# Reshaping a nanobody against ArsD

The target is ArsD, a trans-acting repressor of the bacterial arsenical resistance operon.

Target sequence: MTKLEVYDPAMCCSTGVCGPEVDPALVAFAADLKWVAEQGIAVQRYNLGTEPQAFAANPLVLKEMEAGMDRLPIIAVDGHIIATGIYLTREQLAAKLGLTPSKPRITVKADGSSCCSPKTGCC

Starting nanobody: QWQLVESGGGLVQAGGSLRLSCTASGFISDILFMGWYRQTAGNEREWVAFINRGGKTDYADSVKGRFTISRDNAKNTVYLQMNSLKPEDTAVYYCAAISSGETGVSWGQGTPVTVSS

Co-folded model of the target and the binder:
Amino acid sequence: MTKLEVYDPAMCCSTGVCGPEVDPALVAFAADLKWVAEQGIAVQRYNLGTEPQAFAANPLVLKEMEAGMDRLPIIAVDGHIIATGIYLTREQLAAKLGLTPSKPRITVKADGSSCCSPKTGCC
Amino acid sequence: QWQLVESGGGLVQAGGSLRLSCTASGFISDILFMGWYRQTAGNEREWVAFINRGGKTDYADSVKGRFTISRDNAKNTVYLQMNSLKPEDTAVYYCAAISSGETGVSWGQGTPVTVSS
């Protein structure tokens, strides 16, 4: 099974959505990862702020972080790093995974990032 | 795994300062990052600051401009200088050390900080 891993910078929650204003790119990325999981890809996402052990367990990720914390996020497919310092678009994810994107593009109007605010308000 | 010992916590009035220390023992040459997390009752542990082996730093937004992390490699010690303290900074502060390999992350026992108004 193809595996997609995302190593996020330290954030209050796993999607990085904190407070009242929402970064549309992070909302879109969270939706794109949900779409990727729906295609049968195993998706794992790690937050340096809450899950540093997952970062320590990956020597390639630690090597990138030695150059600076701005090397996060790191995106990997089957243990191979495919992006550092940026969140990929759905089209880019699909290309790296051999998928055909068919869903409409997610826009800034999405208001339902459930990641932030479990009880919550991670900020 | 490293043994990490924090010190410097205590009670301080709002607007005051504290300096936390974290000393690592054992073989520390493999420590890639050292940093601080904090935890209030009933909440998850929250990241505060990191410093890498080369001295690059990063901070949570809630502490930028008030807290400074530094490291003294000769003493195997990381410091957190906390200035302009606020009641919301009240927490138990934990030192963390991150290395490559299976042992990964080491934690200190925690040092309590209370900021009174």

The site spans helices and loops. On the target, A10, L48, P52, L62, M65 and M69 offer nonpolar surface, with polar Q53 and acidic E66 and D70 alongside. Both chains are numbered sequentially, without an antibody numbering scheme. All structures and outcomes here are model predictions, and experiments might disagree.

Each variant is built on the best design so far, the working design, and compared with it.

## F33->K

The binder's F33, in CDR1, rests against the target's L62, M65 and M69. Is lysine an upgrade for binding?

No, it's a large predicted downgrade. The model cannot place this variant reliably, but a charge probably suits such an oily patch poorly.

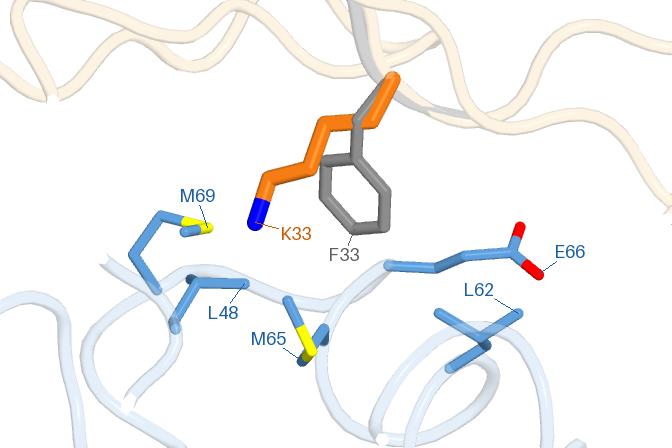
F33->K laid onto the earlier pose near target L62, M65 and M69, with the old side chain gray, the new one orange and target residues blue. Each close-up shows one of several predicted models, with close polar atoms joined by dashes; the discussion ignores those that don't recur across predictions.

## N52->D

In CDR2, N52 hydrogen-bonds to the backbone of the target's E66. So if I introduce aspartate, does binding go down?

No, predicted binding goes up, and D52 enters the working design. The pose shifts, and D52 meets target G68 and M69, hydrogen-bonding to the latter's backbone. Binder Y37 gains a bond to the backbone of target G49, while binder R53 loses its salt bridge to E66. Aspartate may be a good acceptor for this stretch of backbone.

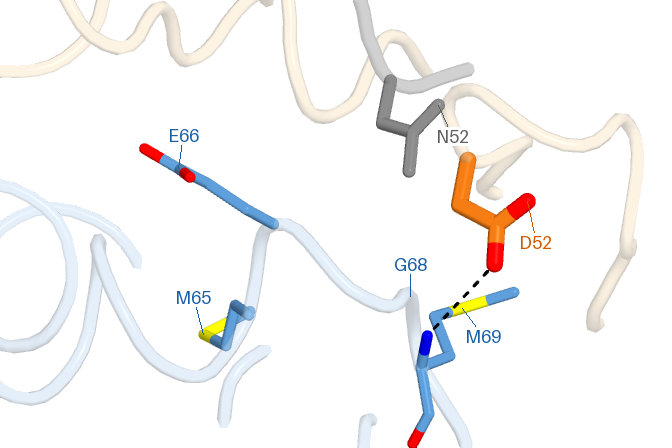
N52->D beside target M65, E66, G68 and M69.

## L32->M and D52->K

L32, in CDR1, touches the target's L62 and E66, while binder D52 holds the backbone of target M69. Is putting methionine at 32 and lysine at 52 harmful or helpful?

Very harmful, the model suggests. In a shifted pose, M32 meets target L48 and K52 meets target P52. Reversing the charge may upset the fit, though neither mutation is tested alone.

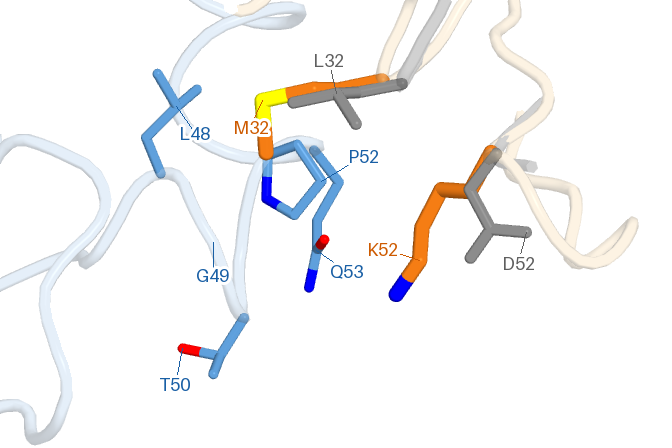
L32->M and D52->K near target L48 and P52, with the old binder laid onto the new pose.

## D52->F and V105->M

Here phenylalanine replaces the backbone-bonding D52, and methionine replaces CDR3's V105, which lies against target P52 and Q53. Is this pair an upgrade?

No, it's a steep computed downgrade. F52 touches target M65 and M69 without the hydrogen bond, and binder F33 loses both of those partners, perhaps because the rings compete. M105 keeps only target P52 and may share the blame.

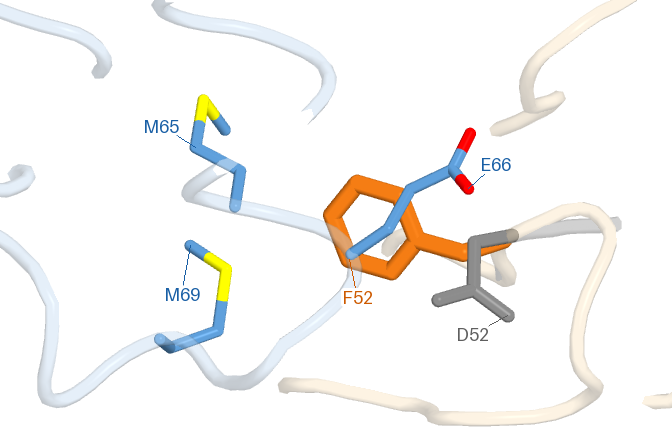
D52->F near target M65, E66 and M69, with the old binder laid onto the new pose.

## D58->W

D58, in CDR2, leans on the target's M69. If I introduce tryptophan, does binding go down?

Yes, it's predicted to drop. W58 still touches M69, but binder D52 loses target G68 and binder K56 stops packing against target D70. The bulky ring seems to disturb its neighbours without finding a new partner.

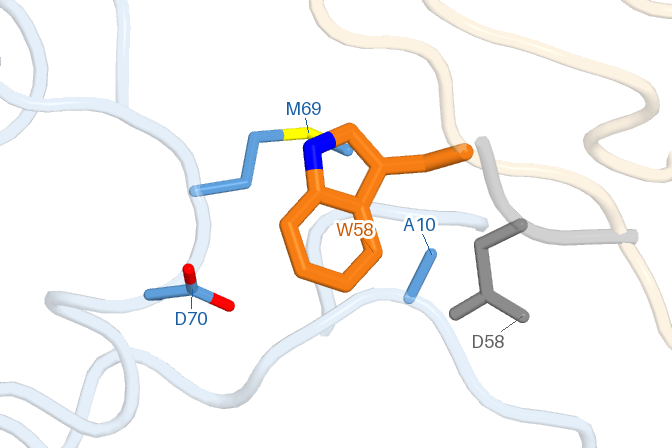
D58->W beside target A10, M69 and D70.

## D52->W

The binder's D52 sits against target G68 and M69. Is tryptophan here harmful or helpful?

Neither, by the prediction, so D52 stays. W52 spreads across target L48, M65, G68, M69 and L72 but forfeits the backbone hydrogen bond. Broader nonpolar contact may roughly repay that loss.

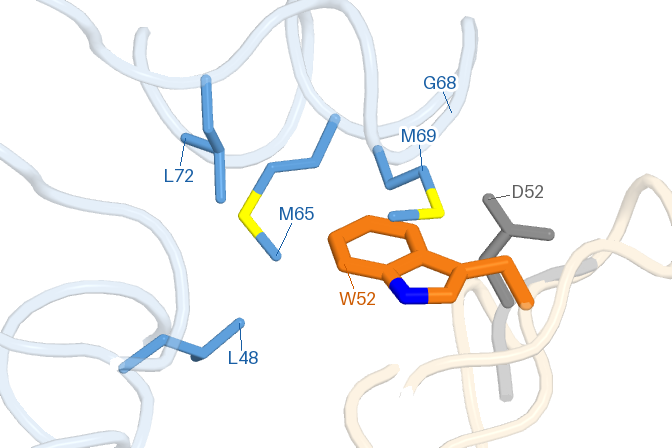
D52->W among target L48, M65, G68, M69 and L72.

## L32->K

The binder's L32 touches both L62 and the acidic E66 of the target. Is lysine an upgrade?

No, it's a modelled downgrade. K32 forms a salt bridge with E66 but lets go of L62. A charge pair must compete with water, and here it probably returns less than leucine's packing.

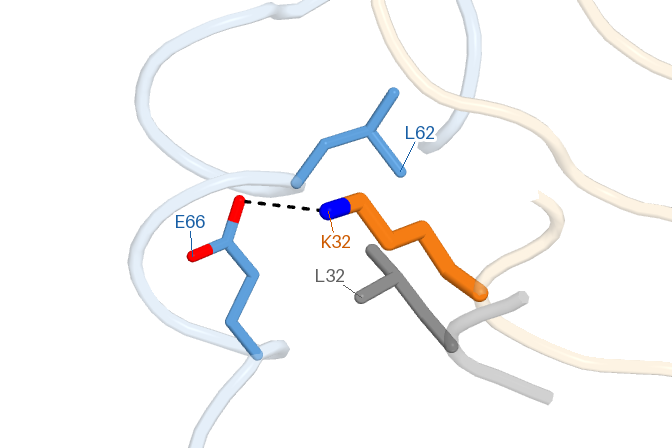
L32->K beside target L62 and E66.

## L32->V and R53->W

Binder L32 lies on target L62 and E66, while CDR2's R53 only grazes E66. If I introduce valine at 32 and tryptophan at 53, does binding go down?

Yes, computed binding drops. The nanobody takes a different pose, with V32 just brushing target L48 and P52 and W53 finding no lasting partner. Either mutation could be responsible.

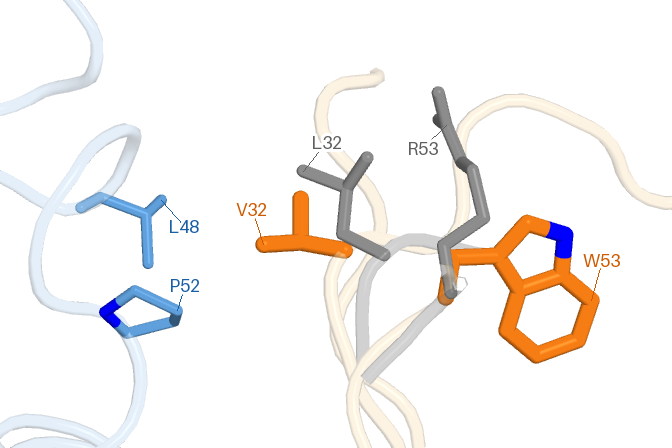
L32->V and R53->W with target L48 and P52, the old binder laid onto the new pose.

## K56->W

K56, in CDR2, touches target M69 and forms a salt bridge with target D70. Is tryptophan harmful or helpful?

Harmful, according to the model. W56 keeps M69 but loses D70, and binder D52 and D58 lose target G68 and M69 respectively. Crowding within CDR2 is a plausible cause.

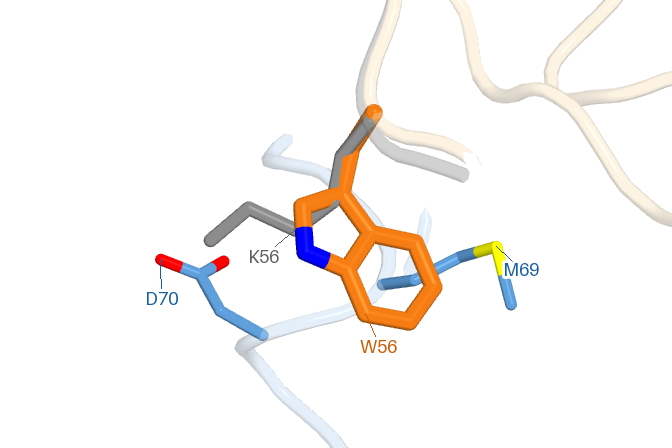
K56->W beside target M69 and D70.

## G104->W

G104, in CDR3, hardly reaches the target's A56. Is tryptophan an upgrade over the working design?

No, it's predicted to be a sideways move, and glycine stays. W104 only skims target Q53 and A56, so its large ring probably buries little surface.

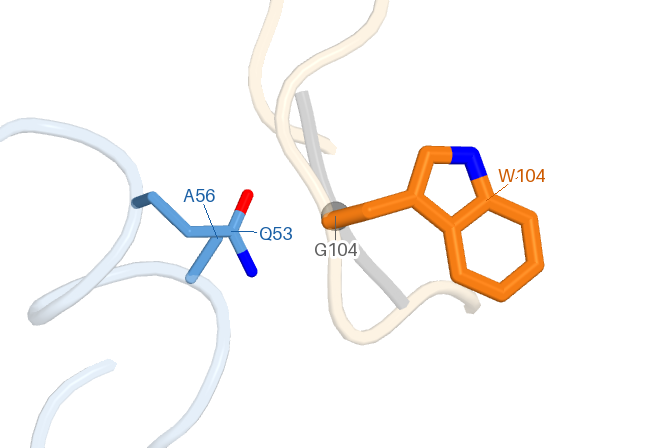
G104->W near target Q53 and A56.

## T103->S

Next door in CDR3, T103 also just brushes target A56. So if I introduce serine, does binding go down?

No, it holds steady in the model, and T103 is retained. Serine makes the same faint contact, suggesting that threonine's methyl group contributes little.

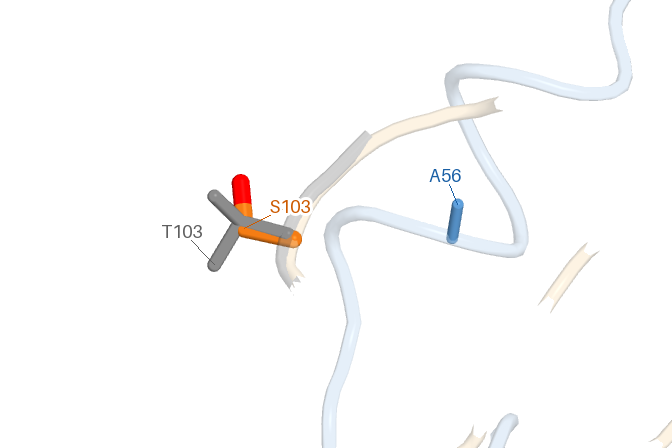
T103->S near target A56.

## V105->H

The binder's V105 nestles against target P52 and Q53. Is histidine harmful or helpful?

Harmful, going by the computation. H105 touches target Q53 and A56 but leaves P52, and binder Y37 loses its bond to target G49. Compact, nonpolar valine may simply fit this spot better.

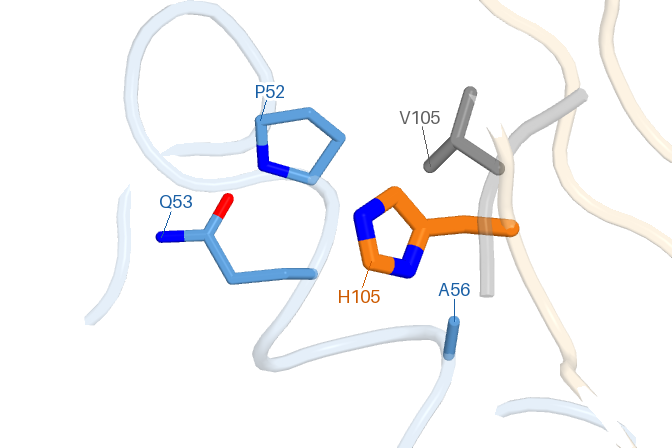
V105->H beside target P52, Q53 and A56.

## K56->N

Binder K56 lies along target M69 and pairs with target D70. Is the shorter, neutral asparagine an upgrade?

No, the model calls it a sideways move, and K56 remains. N56 scarcely reaches M69 and has no salt bridge, which suggests that the bridge is dispensable.

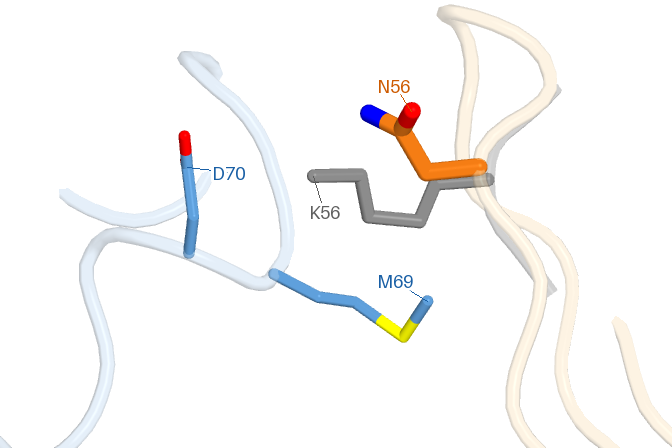
K56->N near target M69 and D70.

## F50->Y and K56->L

In CDR2, F50 contacts target A10 and L48, and K56 contacts target M69 and D70. If I introduce tyrosine at 50 and leucine at 56, does binding go down?

Yes, it's expected to drop. Y50 trades L48 for M69, L56 keeps only M69, and binder Y37 loses its bond to target G49. Since asparagine at 56 is tolerated, the missing salt bridge seems an insufficient explanation, but either new side chain could be at fault.

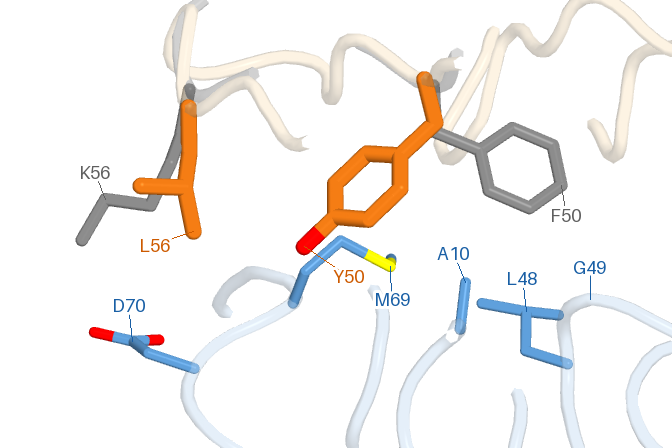
F50->Y and K56->L with target A10, L48, M69 and D70.

## D52->N and K56->R

Binder D52 bonds to the backbone of target M69, and binder K56 pairs with target D70. Is restoring asparagine at 52, with arginine at 56, harmful or helpful?

Harmful, the prediction says. The pose shifts, and N52 and R56 bond to the backbones of target E66 and A67, echoing the starting design. That fits a preference for aspartate over asparagine, though arginine's share is unknown.

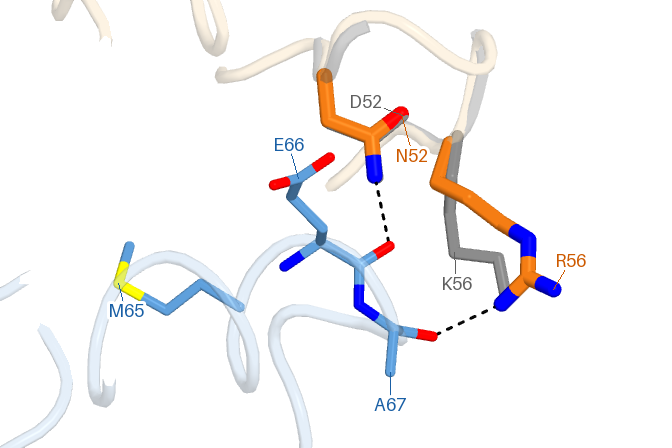
D52->N and K56->R near target M65, E66 and A67, with the old binder laid onto the new pose.

## F50->L and G104->E

Binder F50 rests on target A10 and L48, while binder G104 is only faintly in touch with target A56. Are leucine at 50 and glutamate at 104 an upgrade?

Yes, they're a predicted upgrade, and both join the working design. L50 keeps L48, E104 lies against target Q53, and the backbones of binder T103 and V105 gain hydrogen bonds to Q53. The smaller leucine may let CDR3 settle closer, or glutamate may reposition that loop, so the credit belongs to the pair.

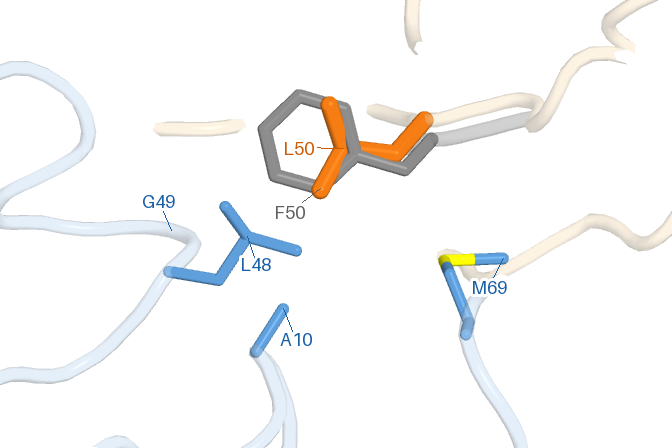
F50->L beside target A10, L48, G49 and M69.

## Y59->H

Y59, in CDR2, makes only glancing contact with target M11. If I introduce histidine, does binding go down?

No, modelled binding holds steady, and Y59 is kept. H59 has no consistent target partner, so this position appears peripheral.

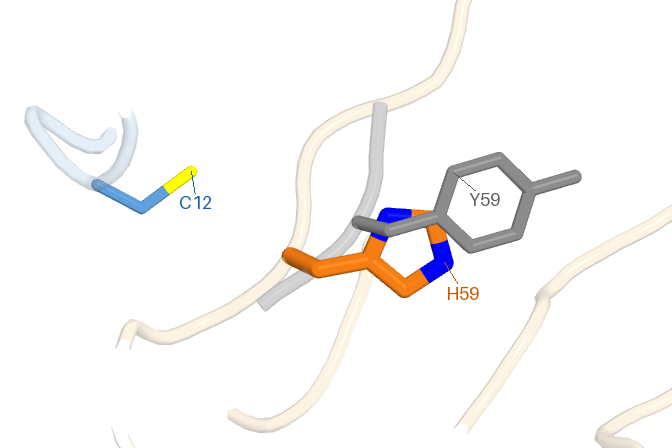
Y59->H with target C12.

## F33->L

In the working design, F33 presses on the target's M65 and M69. Is leucine harmful or helpful?

Helpful, the model indicates, and L33 is carried forward. It touches target L48 and M69. Binder L50 now reaches M69 as binder K56 leaves it, and binder W47 gains target C12 and a backbone-to-backbone hydrogen bond with target G49. A smaller side chain that is still nonpolar probably lets the surfaces close together.

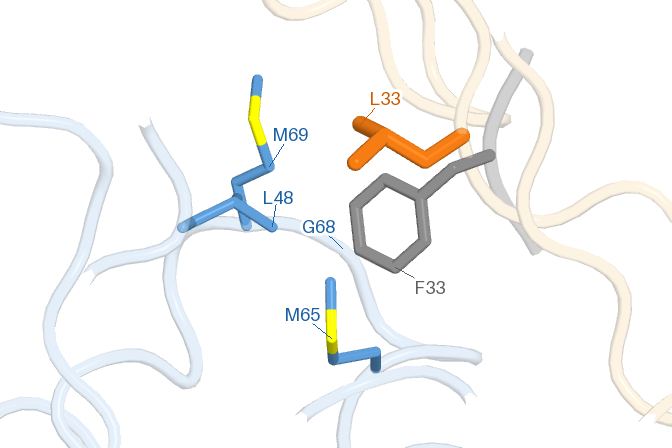
F33->L among target L48, M65, G68 and M69.

## What ArsD wants from a binder

The best design overall carries F33->L, F50->L, N52->D and G104->E. It is predicted to bind far better than the start, with a confidently modelled interface.

Final sequence: QWQLVESGGGLVQAGGSLRLSCTASGFISDILLMGWYRQTAGNEREWVALIDRGGKTDYADSVKGRFTISRDNAKNTVYLQMNSLKPEDTAVYYCAAISSGETEVSWGQGTPVTVSS

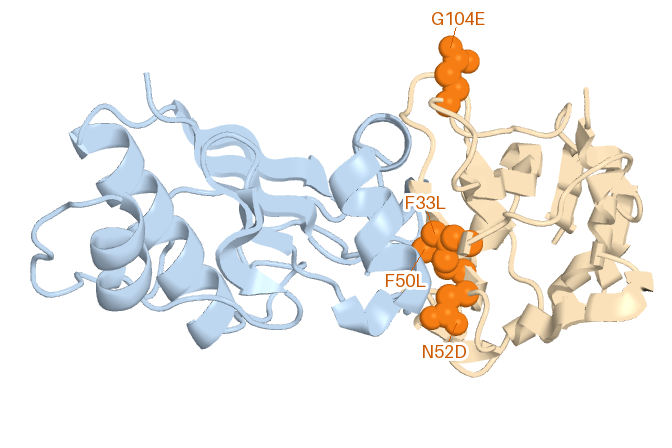
The whole final complex, with the target pale blue, the binder pale orange and side chains that differ from the start as orange spheres.

The predictions favor moderately sized nonpolar side chains over the target's L48, L62 and M69: leucine at binder positions 32, 33 and 50, the last tested only alongside E104. At binder 52 they favor aspartate, bonded to the backbone of target M69, although tryptophan does about as well, apparently through packing.

The framework's aromatic Y37, W47 and W107, never varied here, cover the target around L48, G49 and P52, with W47 extending to target A10 through C12. In CDR3, the favored arrangement has compact V105 on target P52, while E104 and the loop's backbone engage target Q53.

The predictions argue against lysine at binder 32 or 33, tryptophan at 56 or 58, and histidine at 105. Binder positions 59 and 103 tolerate the modest changes tried. Salt bridges to the target's E66 and D70 appear to matter less than snug nonpolar packing and hydrogen bonds involving the backbone.